Tuning a nanobody against an SCO family protein

The target is an SCO family protein from Pseudomonadota, or possibly one domain of it.

Target sequence: MIRRAFLLLACLALSACHHTLSPQDVSVAGLVPDLAFNMTDVNTGKPVSAADFKGEVTLLFFGYTNCTDECPATMYNAARVLKQMGDAAAKVRVVFVTVDPDRDTPAVLAKYTSQFGPNFVGLRGTADQLYALARRYRVVFSVSKTPVYTVSHSAAVYVFNARGKPQFIIAGLDTNTPDIAGIAADIADVVKQ

Starting binder, a 124-residue nanobody: AVQLQASGGGFVQPGGSLRLSCAASGFTDNILGMGWFRQAPGKEREFVSYISLYGDYTYYEDSVKGRFTISRDNSKNTVYLQMNSLRAEDTATYYCAAKDQLGLGNFEDGPNYWGQGTQVTVSS

Folding the sequences together gives this model.
């Protein structure tokens, strides 16, 4: 009982020591592994890893282009966050990993990500590469082709600093009431690290 | 209610120019992008051009590249299609279209709002 009361006080003290995070940003510093993957950049056709994203803040999102609501909402609101950030957005990359590579060909995915702006990049991989990346961040998804083509996935956005260190998860970008200004401020603080 | 009002069509000789306008209303912060489709008599509606939310990405159907330019003025919620070096094959009804977060995939595959068409006729 005393240890639980101390943990609650420590959590409150940590909250008081931070720039006030948006209610939609959940700190994961020390709770998730560093950014790591092996994938293909659909714009260049070249293999990429986390090393290729060092020096930029990475927003990592798993989705697919045939998603009707969550994916376009998340990407649209991410673009609004970047617009709010102004010049600081130059140091931010939004990484869209397709969980449906059978339909999201390189050309389809490259065009899709470009529609949201220049900071967006599509990543595609083999089944093994995709599952390794999803497993690393405990992202759940499934693809069922029968009786109807169905895909499920998580809407969370993972934020990593320029050294690939996990910072927080953005939980609210797929909503109608995203905290654009608060999320932008939180990412801008990560850019300054 | 969401509305797209296209204008600027007309008659023009081959080699001439027209500028189409599409005024959007009822959209506040939901539009992902806007663009143009066209439909010639007896043909399927086809994609012409796209411009992203902030105008930092444009895309053109191959047959219009270099001749058509899409632009936008977000202060007026208006998208423009400047059509130069017009050919008889450009004769069609031109439709403004928009995509918000409910639209599928890529713009050319699934815009979810359509305006009334404006006629462009290229004839000597």
């Amino acid at each position: 009982m005393i240890r639980r009361a101390f943990l609650l006080l420590a959590c409150l003290a940590l909250s008081a020591c931070h720039h006030t995070l948006s209610p939609q940003d959940v700190s994961v510093a020390g709770l998730v592994p560093d950014l790591a993957f092996n994938m293909t950049d659909v714009n260049t056709g070249k293999p990429v890893s986390a090393a290729d994203f060092k020096g930029e803040v990475t927003l990592l999102f798993f989705g697919y282009t045939n998603c009707t609501d969550e994916c376009p909402a998340t990407m649209y609101n991410a673009a609004r966050v970047l617009k709010q950030m102004g010049d600081a957005a130059a140091k931010v990359r939004v990484v869209f990993v397709t969980v449906d590579p059978d339909r999201d060909t390189p050309a389809v995915l490259a065009k899709y990500t470009s529609q949201f702006g220049p900071n967006f990049v599509g990543l595609r991989g083999t089944a093994d590469q995709l599952y390794a990346l999803a497993r690393r961040y405990r992202v759940v998804f499934s693809v069922s082709k029968t009786p109807v083509y169905t895909v499920s996935h998580s809407a969370a956005v993972y934020v990593f600093n320029a050294r690939g260190k996990p910072q927080f998860i953005i939980a609210g970008l797929d909503t109608n009431t995203p905290d654009i200004a608060g999320i932008a401020a939180d990412i801008a603080d990560v850019v300054k690290q | 209610a969401v509305q797209l009002q296209a204008s600027g069509g007309g008659f023009v000789q081959p080699g001439g120019s027209l500028r189409l306008s599409c005024a959007a209303s009822g959209f506040t912060d939901n539009i992902l992008g806007m663009g143009w489709f066209r439909q010639a008599p007896g043909k399927e509606r086809e994609f012409v051009s796209y411009i992203s939310l902030y105008g930092d990405y444009t895309y053109y159907e191959d047959s219009v590249k270099g001749r058509f330019t899409i632009s936008r003025d977000n202060s007026k919620n208006t998208v423009y299609l400047q059509m130069n070096s017009l050919r008889a094959e450009d004769t069609a009804t031109y439709y403004c279209a928009a995509k918000d977060q409910l639209g599928l995939g890529n713009f050319e595959d699934g815009p979810n709002y359509w305006g009334q068409g404006t006629q462009v006729t290229v004839s000597s």

The target site spans a helical stretch from Pro72 to Lys83, another from Lys111 to Phe116, and loops around Thr65 and Pro118. Numbering is sequential along each chain and follows no antibody scheme. All structures and binding effects here come from model predictions, so experiments might show something different. Each mutant is made from the best design so far, called the parent, and compared with it.

Problem: The first mutant combines L53V in CDR2 with N106I in CDR3. Binder Leu53 rests on target Tyr76, while binder Asn106 lies against target Lys111 and Tyr112 and hydrogen-bonds to Gln115 and the backbone of Val108 and Tyr112. How does it fare?

Solution: Predicted affinity falls sharply, and the parent stays. The mutant cannot be placed reliably on the target. Isoleucine cannot make asparagine's side-chain hydrogen bonds, but either swap could be responsible.

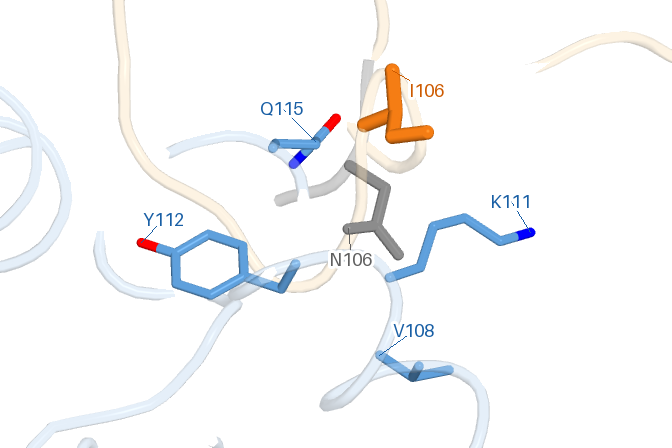
N106I is overlaid on the parent's pose, with the old side chain gray, the new one orange, and target Val108, Lys111, Tyr112 and Gln115 blue. Only one of the repeated predictions is pictured each time, with dashes for its possible hydrogen bonds; the text follows the consensus of the predictions, so the two can differ.

Problem: Binder Asp29, in CDR1, hydrogen-bonds through its backbone to target Tyr76. What happens when D29L accompanies N106I instead?

Solution: This mutant underperforms badly in silico and is dropped. Again no dependable pose emerges. Suspicion falls on the shared isoleucine, though it is not tested alone.

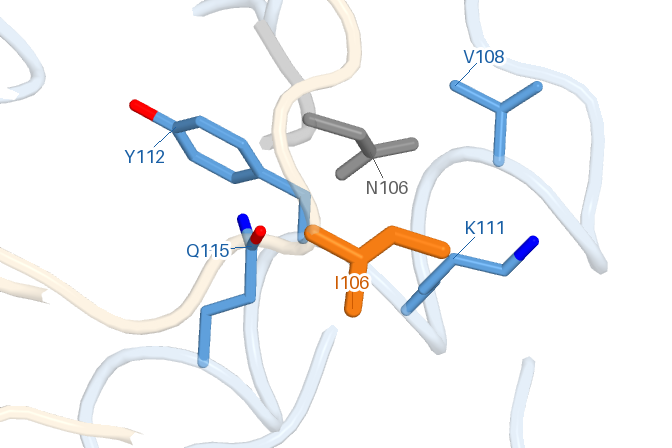
N106I is laid onto the parent's pose among target Val108, Lys111, Tyr112 and Gln115.

Problem: Binder Gln101, in CDR3, leans on target Pro72 and Ala73. What does the more rigid Q101P do?

Solution: Predicted affinity is about unchanged, so the parent remains. Proline meets target Tyr76, and binder Leu102 reaches target Ala73. The backbone bond to Tyr76 passes from binder Asp29 to Ile31, while binder Leu32 leaves target Tyr76 and Phe116. Gains and losses appear to cancel.

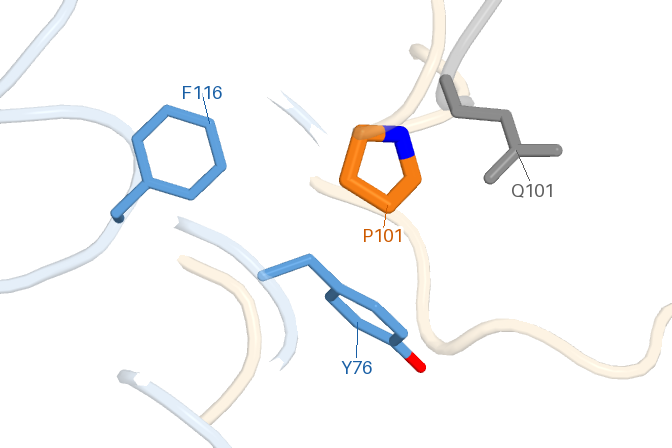
Q101P is shown with target Tyr76 and Phe116, the parent laid onto the mutant's pose.

Problem: In the binder's CDR3, Leu102 only grazes target Thr68, while Leu104 sits against it. How do L102T and L104G act together?

Solution: The modelled interface improves, and this mutant becomes the parent. Thr102 still grazes Thr68, Gly104 skims the target loop from Thr65 to Thr68, and binder Gln101 gains contact with target Tyr76. Less greasy bulk may suit this polar loop, though neither swap can be credited alone.

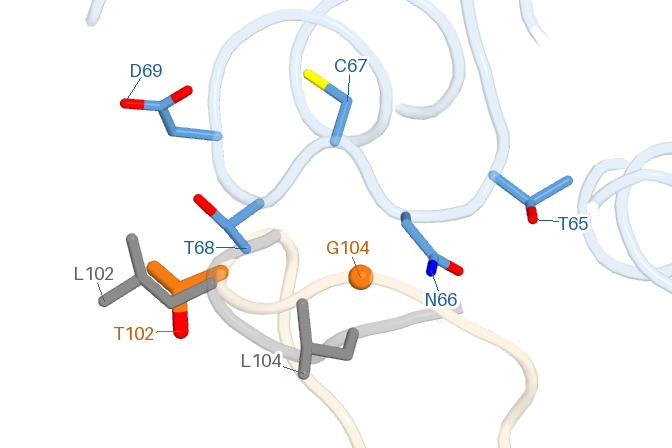
L102T and L104G appear beside the target loop from Thr65 to Asp69.

Problem: Binder Ser52, in CDR2, makes only slight contact with target Gln115. What follows from lengthening it with S52Q?

Solution: The swap is predicted to weaken binding greatly and is discarded. No trustworthy pose is found. Glutamine probably needs more room than this position offers.

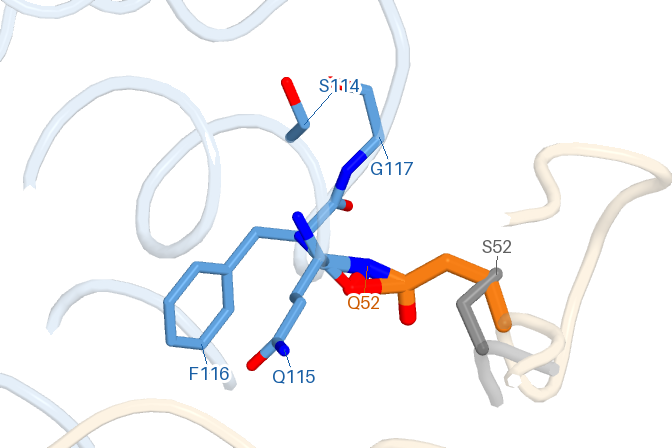
S52Q is shown with target Ser114, Gln115, Phe116 and Gly117.

Problem: The ring of binder Tyr57, in CDR2, lies across target Ser114 and Gln115. How does Y57H compare?

Solution: It is inferior by the score, and tyrosine stays. Histidine touches and hydrogen-bonds to Ser114 but gives up Gln115. The broader ring's coverage seems worth more than the added bond.

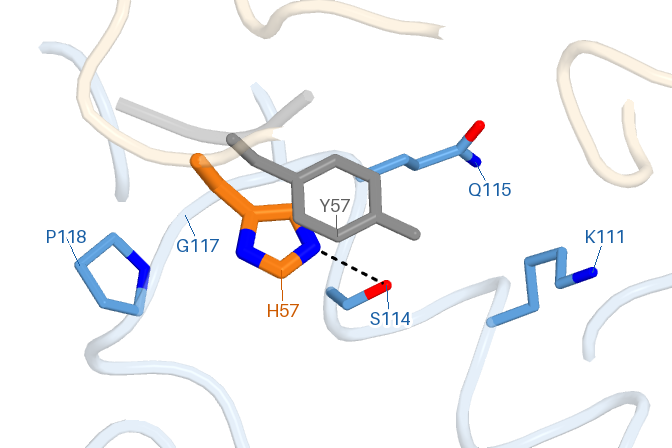
Y57H appears among target Lys111, Ser114, Gln115, Gly117 and Pro118.

Problem: Binder Gln101 now contacts target Ala73 and Tyr76, and binder Asn106 touches target Lys111 and Tyr112, bonding to the latter's backbone. What comes of Q101P with N106S?

Solution: The pair outperforms the parent in silico and is carried forward. Pro101 keeps only Tyr76, and Ser106 only Lys111. Binder Leu32 shifts from target Tyr76 to Gln115, and binder Tyr59 leaves Lys111. These mostly reduced contacts do not explain the gain.

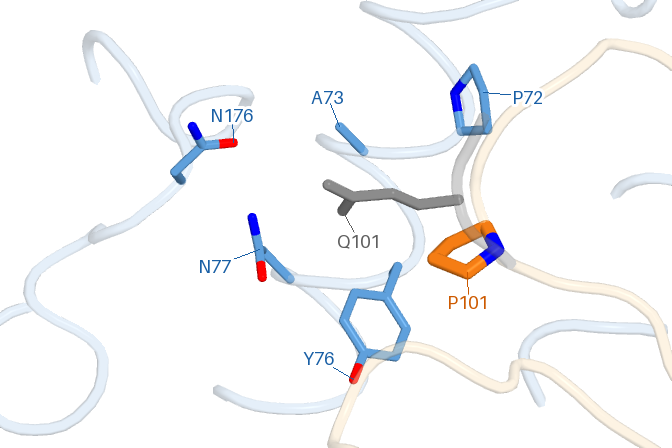
Q101P is drawn with target Pro72, Ala73, Tyr76, Asn77 and Asn176.

Problem: Binder Tyr57 covers target Ser114 and Gln115, while the backbone of binder Gly105, in CDR3, hydrogen-bonds to target Gln115 and the Thr65 backbone. What is the effect of Y57F plus G105E?

Solution: The modelled interface deteriorates severely, so neither swap is kept. Phe57 touches target Ser114 and Gly117, and Glu105 loses both bonds, merely brushing Gln115. A side chain at 105 may block the backbone's close approach, although Y57F could contribute.

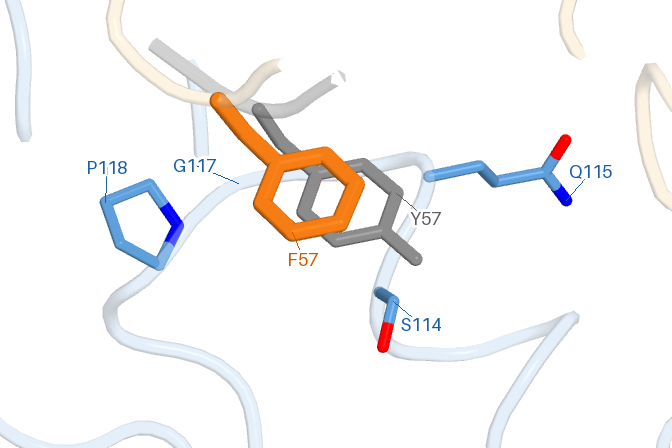
Y57F is shown beside target Ser114, Gln115, Gly117 and Pro118.

Problem: Binder Pro101 rests against target Tyr76. What if P101Q restores glutamine while binder Ser106 stays?

Solution: The two designs are about level by the score, and the parent keeps proline. Glutamine touches target Ala73 as well as Tyr76. Since either residue serves, the earlier paired gain probably comes from N106S, perhaps because a smaller polar side chain fits more easily.

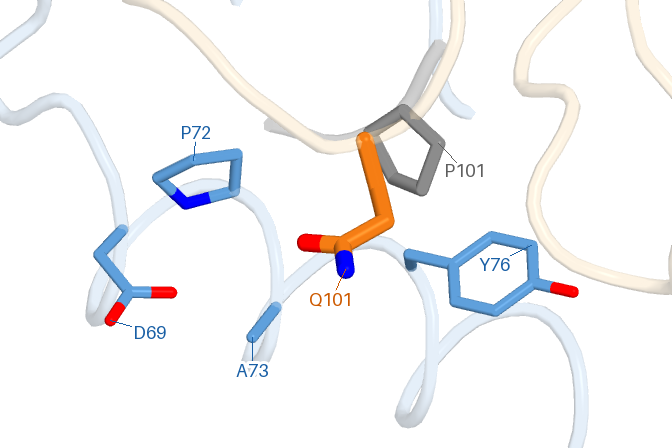
P101Q appears with target Asp69, Pro72, Ala73 and Tyr76.

Problem: Binder Leu32, in CDR1, contacts target Gln115 and Phe116, and binder Tyr57 contacts target Ser114 and Gln115. How does a mutant with L32F and Y57N rank?

Solution: Predicted affinity falls, and the parent stands. Phe32 finds no lasting contact, while Asn57 bonds to the backbone of target Ser114 and Gly117 and touches Gly117 and Pro118. Amid other rearrangements, binder Gly103 and Phe107 lose backbone bonds to target Thr68 and Gln115, respectively. New hydrogen bonds at 57 again accompany a loss, but the blame may be shared.

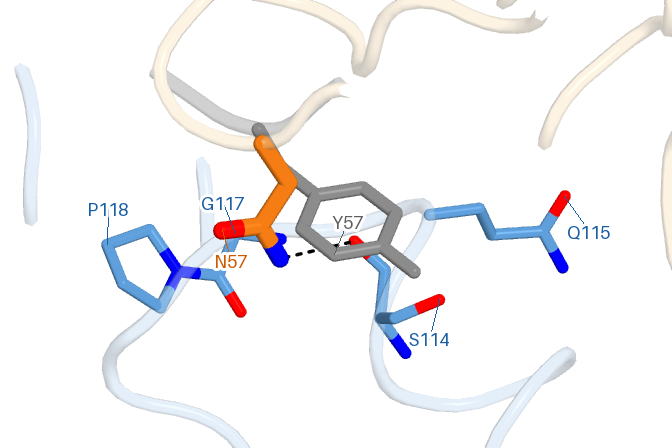
Y57N is drawn near target Ser114, Gln115, Gly117 and Pro118.

Problem: Binder Tyr54, in CDR2, lies along target Lys83, and binder Gly105 bonds to target Thr65 and Gln115. What results from Y54F with G105E?

Solution: The mutant is far inferior by the score and is set aside. Phe54 keeps Lys83 and adds target Ala79, whereas Glu105 again loses both backbone bonds. That repetition makes glutamate the likelier cause.

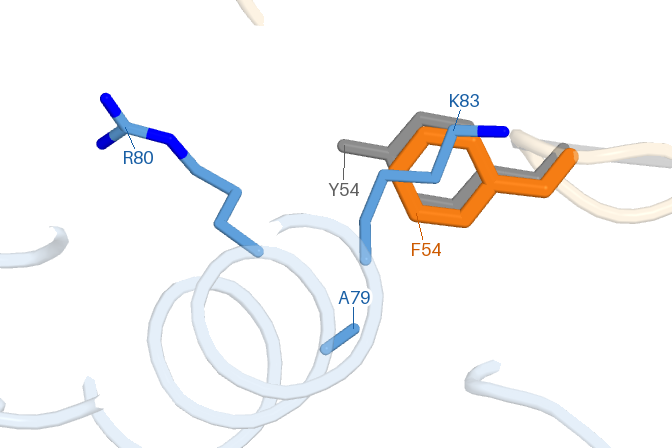
Y54F is shown with target Ala79, Arg80 and Lys83.

Problem: Binder Phe107, in CDR3, hydrogen-bonds through its backbone to target Gln115. What happens if F107R joins Y54M, which replaces the ring on target Lys83?

Solution: Together they are predicted to weaken binding drastically, leaving the parent in place. The pose is too uncertain to read contacts from. The Phe107 ring may support the shape of CDR3, but the two effects cannot be separated.

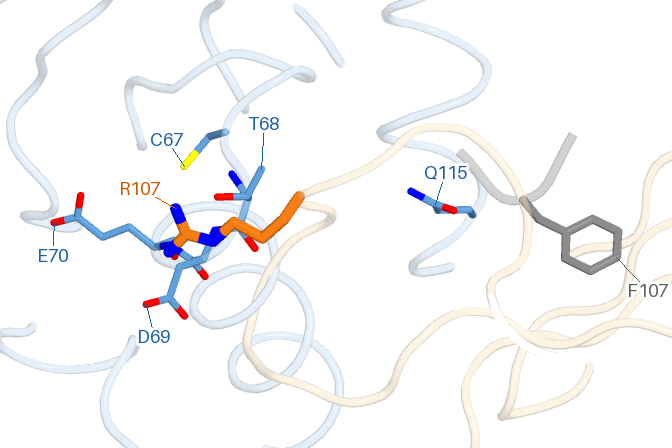
F107R is overlaid on the parent's pose near target Cys67, Thr68, Asp69, Glu70 and Gln115.

Problem: Binder Gly103, in CDR3, shares a backbone-to-backbone hydrogen bond with target Thr68. How does G103T turn out?

Solution: Predicted affinity rises, making this the new parent. Thr103 loses the bond and only skims target Thr68 and Pro72. Binder Asn30 and Thr102 settle against target Tyr76, whose hydrogen bond moves from binder Asp29 to Ile31, while binder Leu32 leaves target Gln115 and Phe116. The benefit may be indirect, with threonine favoring a loop shape that gathers the binder around Tyr76.

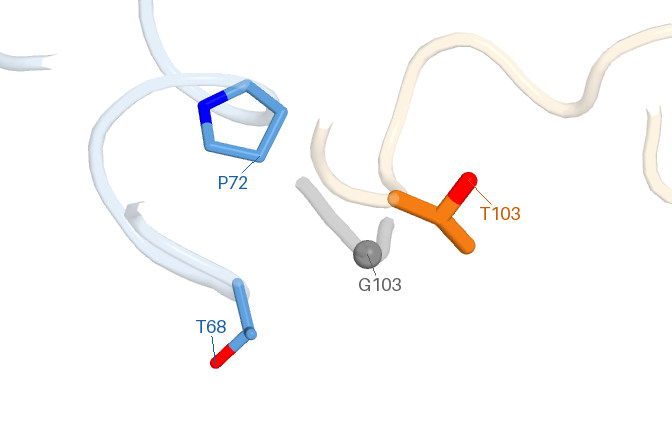
G103T appears beside target Thr68 and Pro72.

Problem: Binder Gly104 lightly brushes target Thr65, Cys67, Thr68 and Pro72, and binder Phe107 retains its backbone bond to target Gln115. What do G104N and F107G bring?

Solution: The mutant underperforms by a wide margin in silico and is not kept. It has no reliable placement. Asparagine might crowd the target loop, or glycine at 107 might loosen CDR3.

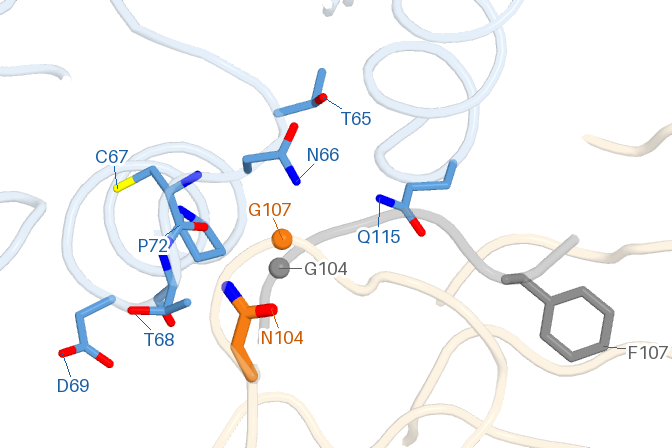
G104N and F107G are laid onto the parent's pose with target Thr65 through Asp69, Pro72 and Gln115.

Problem: The backbones of binder Gly105 and Phe107 both bond to target Gln115, and Gly105 also bonds to target Thr65. Where does G105Y with F107L land?

Solution: Predicted affinity falls steeply, and the parent is retained. No convincing complex is modelled. The result fits a need for glycine at 105, phenylalanine at 107, or both.

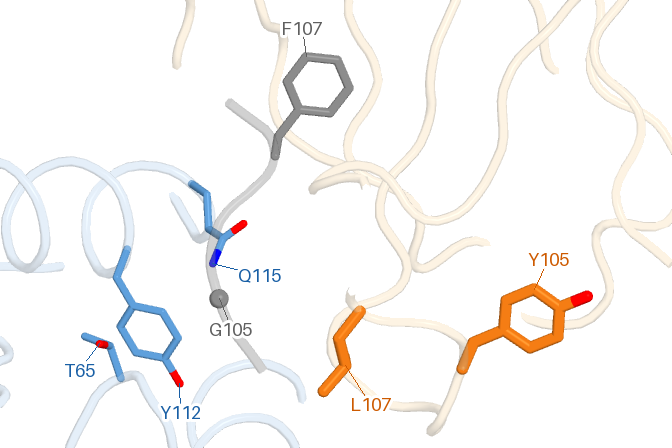
G105Y and F107L are overlaid on the parent's pose beside target Thr65, Tyr112 and Gln115.

Problem: Binder Asn30, in CDR1, sits against target Tyr76. What does removing its side chain with N30G do?

Solution: Predicted binding holds roughly steady, so asparagine stays. Gly30 scarcely reaches Tyr76, and binder Ile31 and Thr102 lose their hold on it. In apparent compensation, binder Leu32 regains target Gln115 and Phe116, and binder Tyr57 regains Gln115.

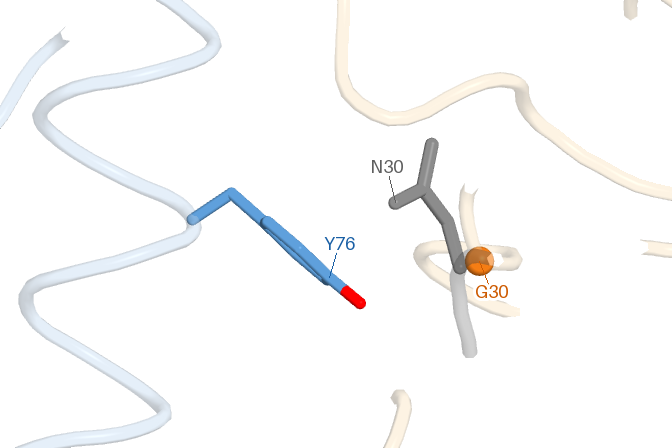
N30G is shown next to target Tyr76.

Problem: Binder Leu53, in CDR2, touches target Tyr76. How does the aromatic swap L53F fare?

Solution: It is predicted to strengthen binding and is adopted. Phe53 keeps Tyr76 and reaches target Ala79 and Phe116, while binder Tyr54 also gains Ala79. The larger ring probably fills a hydrophobic patch between the two helical stretches.

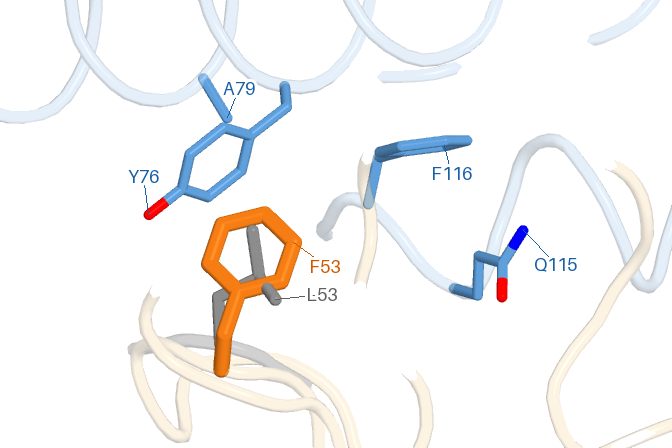
L53F appears among target Tyr76, Ala79, Gln115 and Phe116.

The best design overall carries L53F, Q101P, L102T, G103T, L104G and N106S. It is far superior to the start by the score, and its interface is predicted with confidence.

Final sequence: AVQLQASGGGFVQPGGSLRLSCAASGFTDNILGMGWFRQAPGKEREFVSYISFYGDYTYYEDSVKGRFTISRDNSKNTVYLQMNSLRAEDTATYYCAAKDPTTGGSFEDGPNYWGQGTQVTVSS

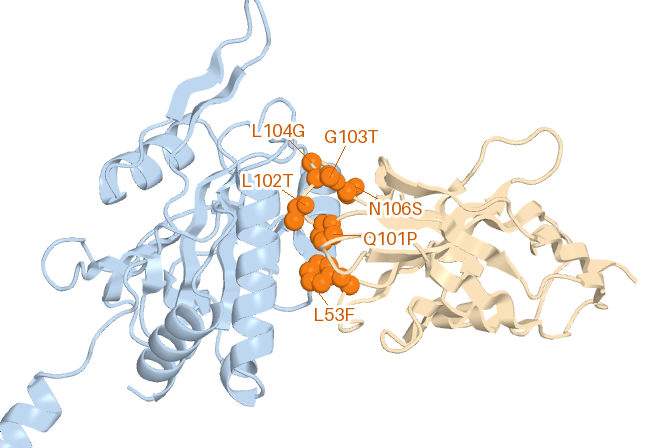
The whole final complex shows the target in pale blue and the binder in pale orange, with side chains that differ from the start as orange spheres.

The predictions favor a binder that covers the target's helices with aromatic CDR2 side chains: Phe53 on target Tyr76, Ala79 and Phe116, Tyr54 on target Ala79, Arg80 and Lys83, Tyr57 on target Ser114 and Gly117, and Tyr50 on target Gln115. Binder Asn30, Ile31, Pro101 and Thr102 surround target Tyr76, although glycine at 30 and glutamine at 101 do about as well where tried.

Along CDR3, they favor small or modest polar residues: threonine at 102 and 103, glycine at 104 and 105, and serine at 106. The backbones of binder Gly105 and Phe107 hold target Gln115, with Gly105 also bonding to target Thr65, and the acidic binder residues Glu108 and Asp109 form salt bridges with target Lys111.

They disfavor glutamine at binder position 52 and trading the Tyr57 ring for a smaller hydrogen-bonding group. On the evidence of paired swaps only, they also argue against isoleucine at 106 and against replacing binder Gly105 or Phe107.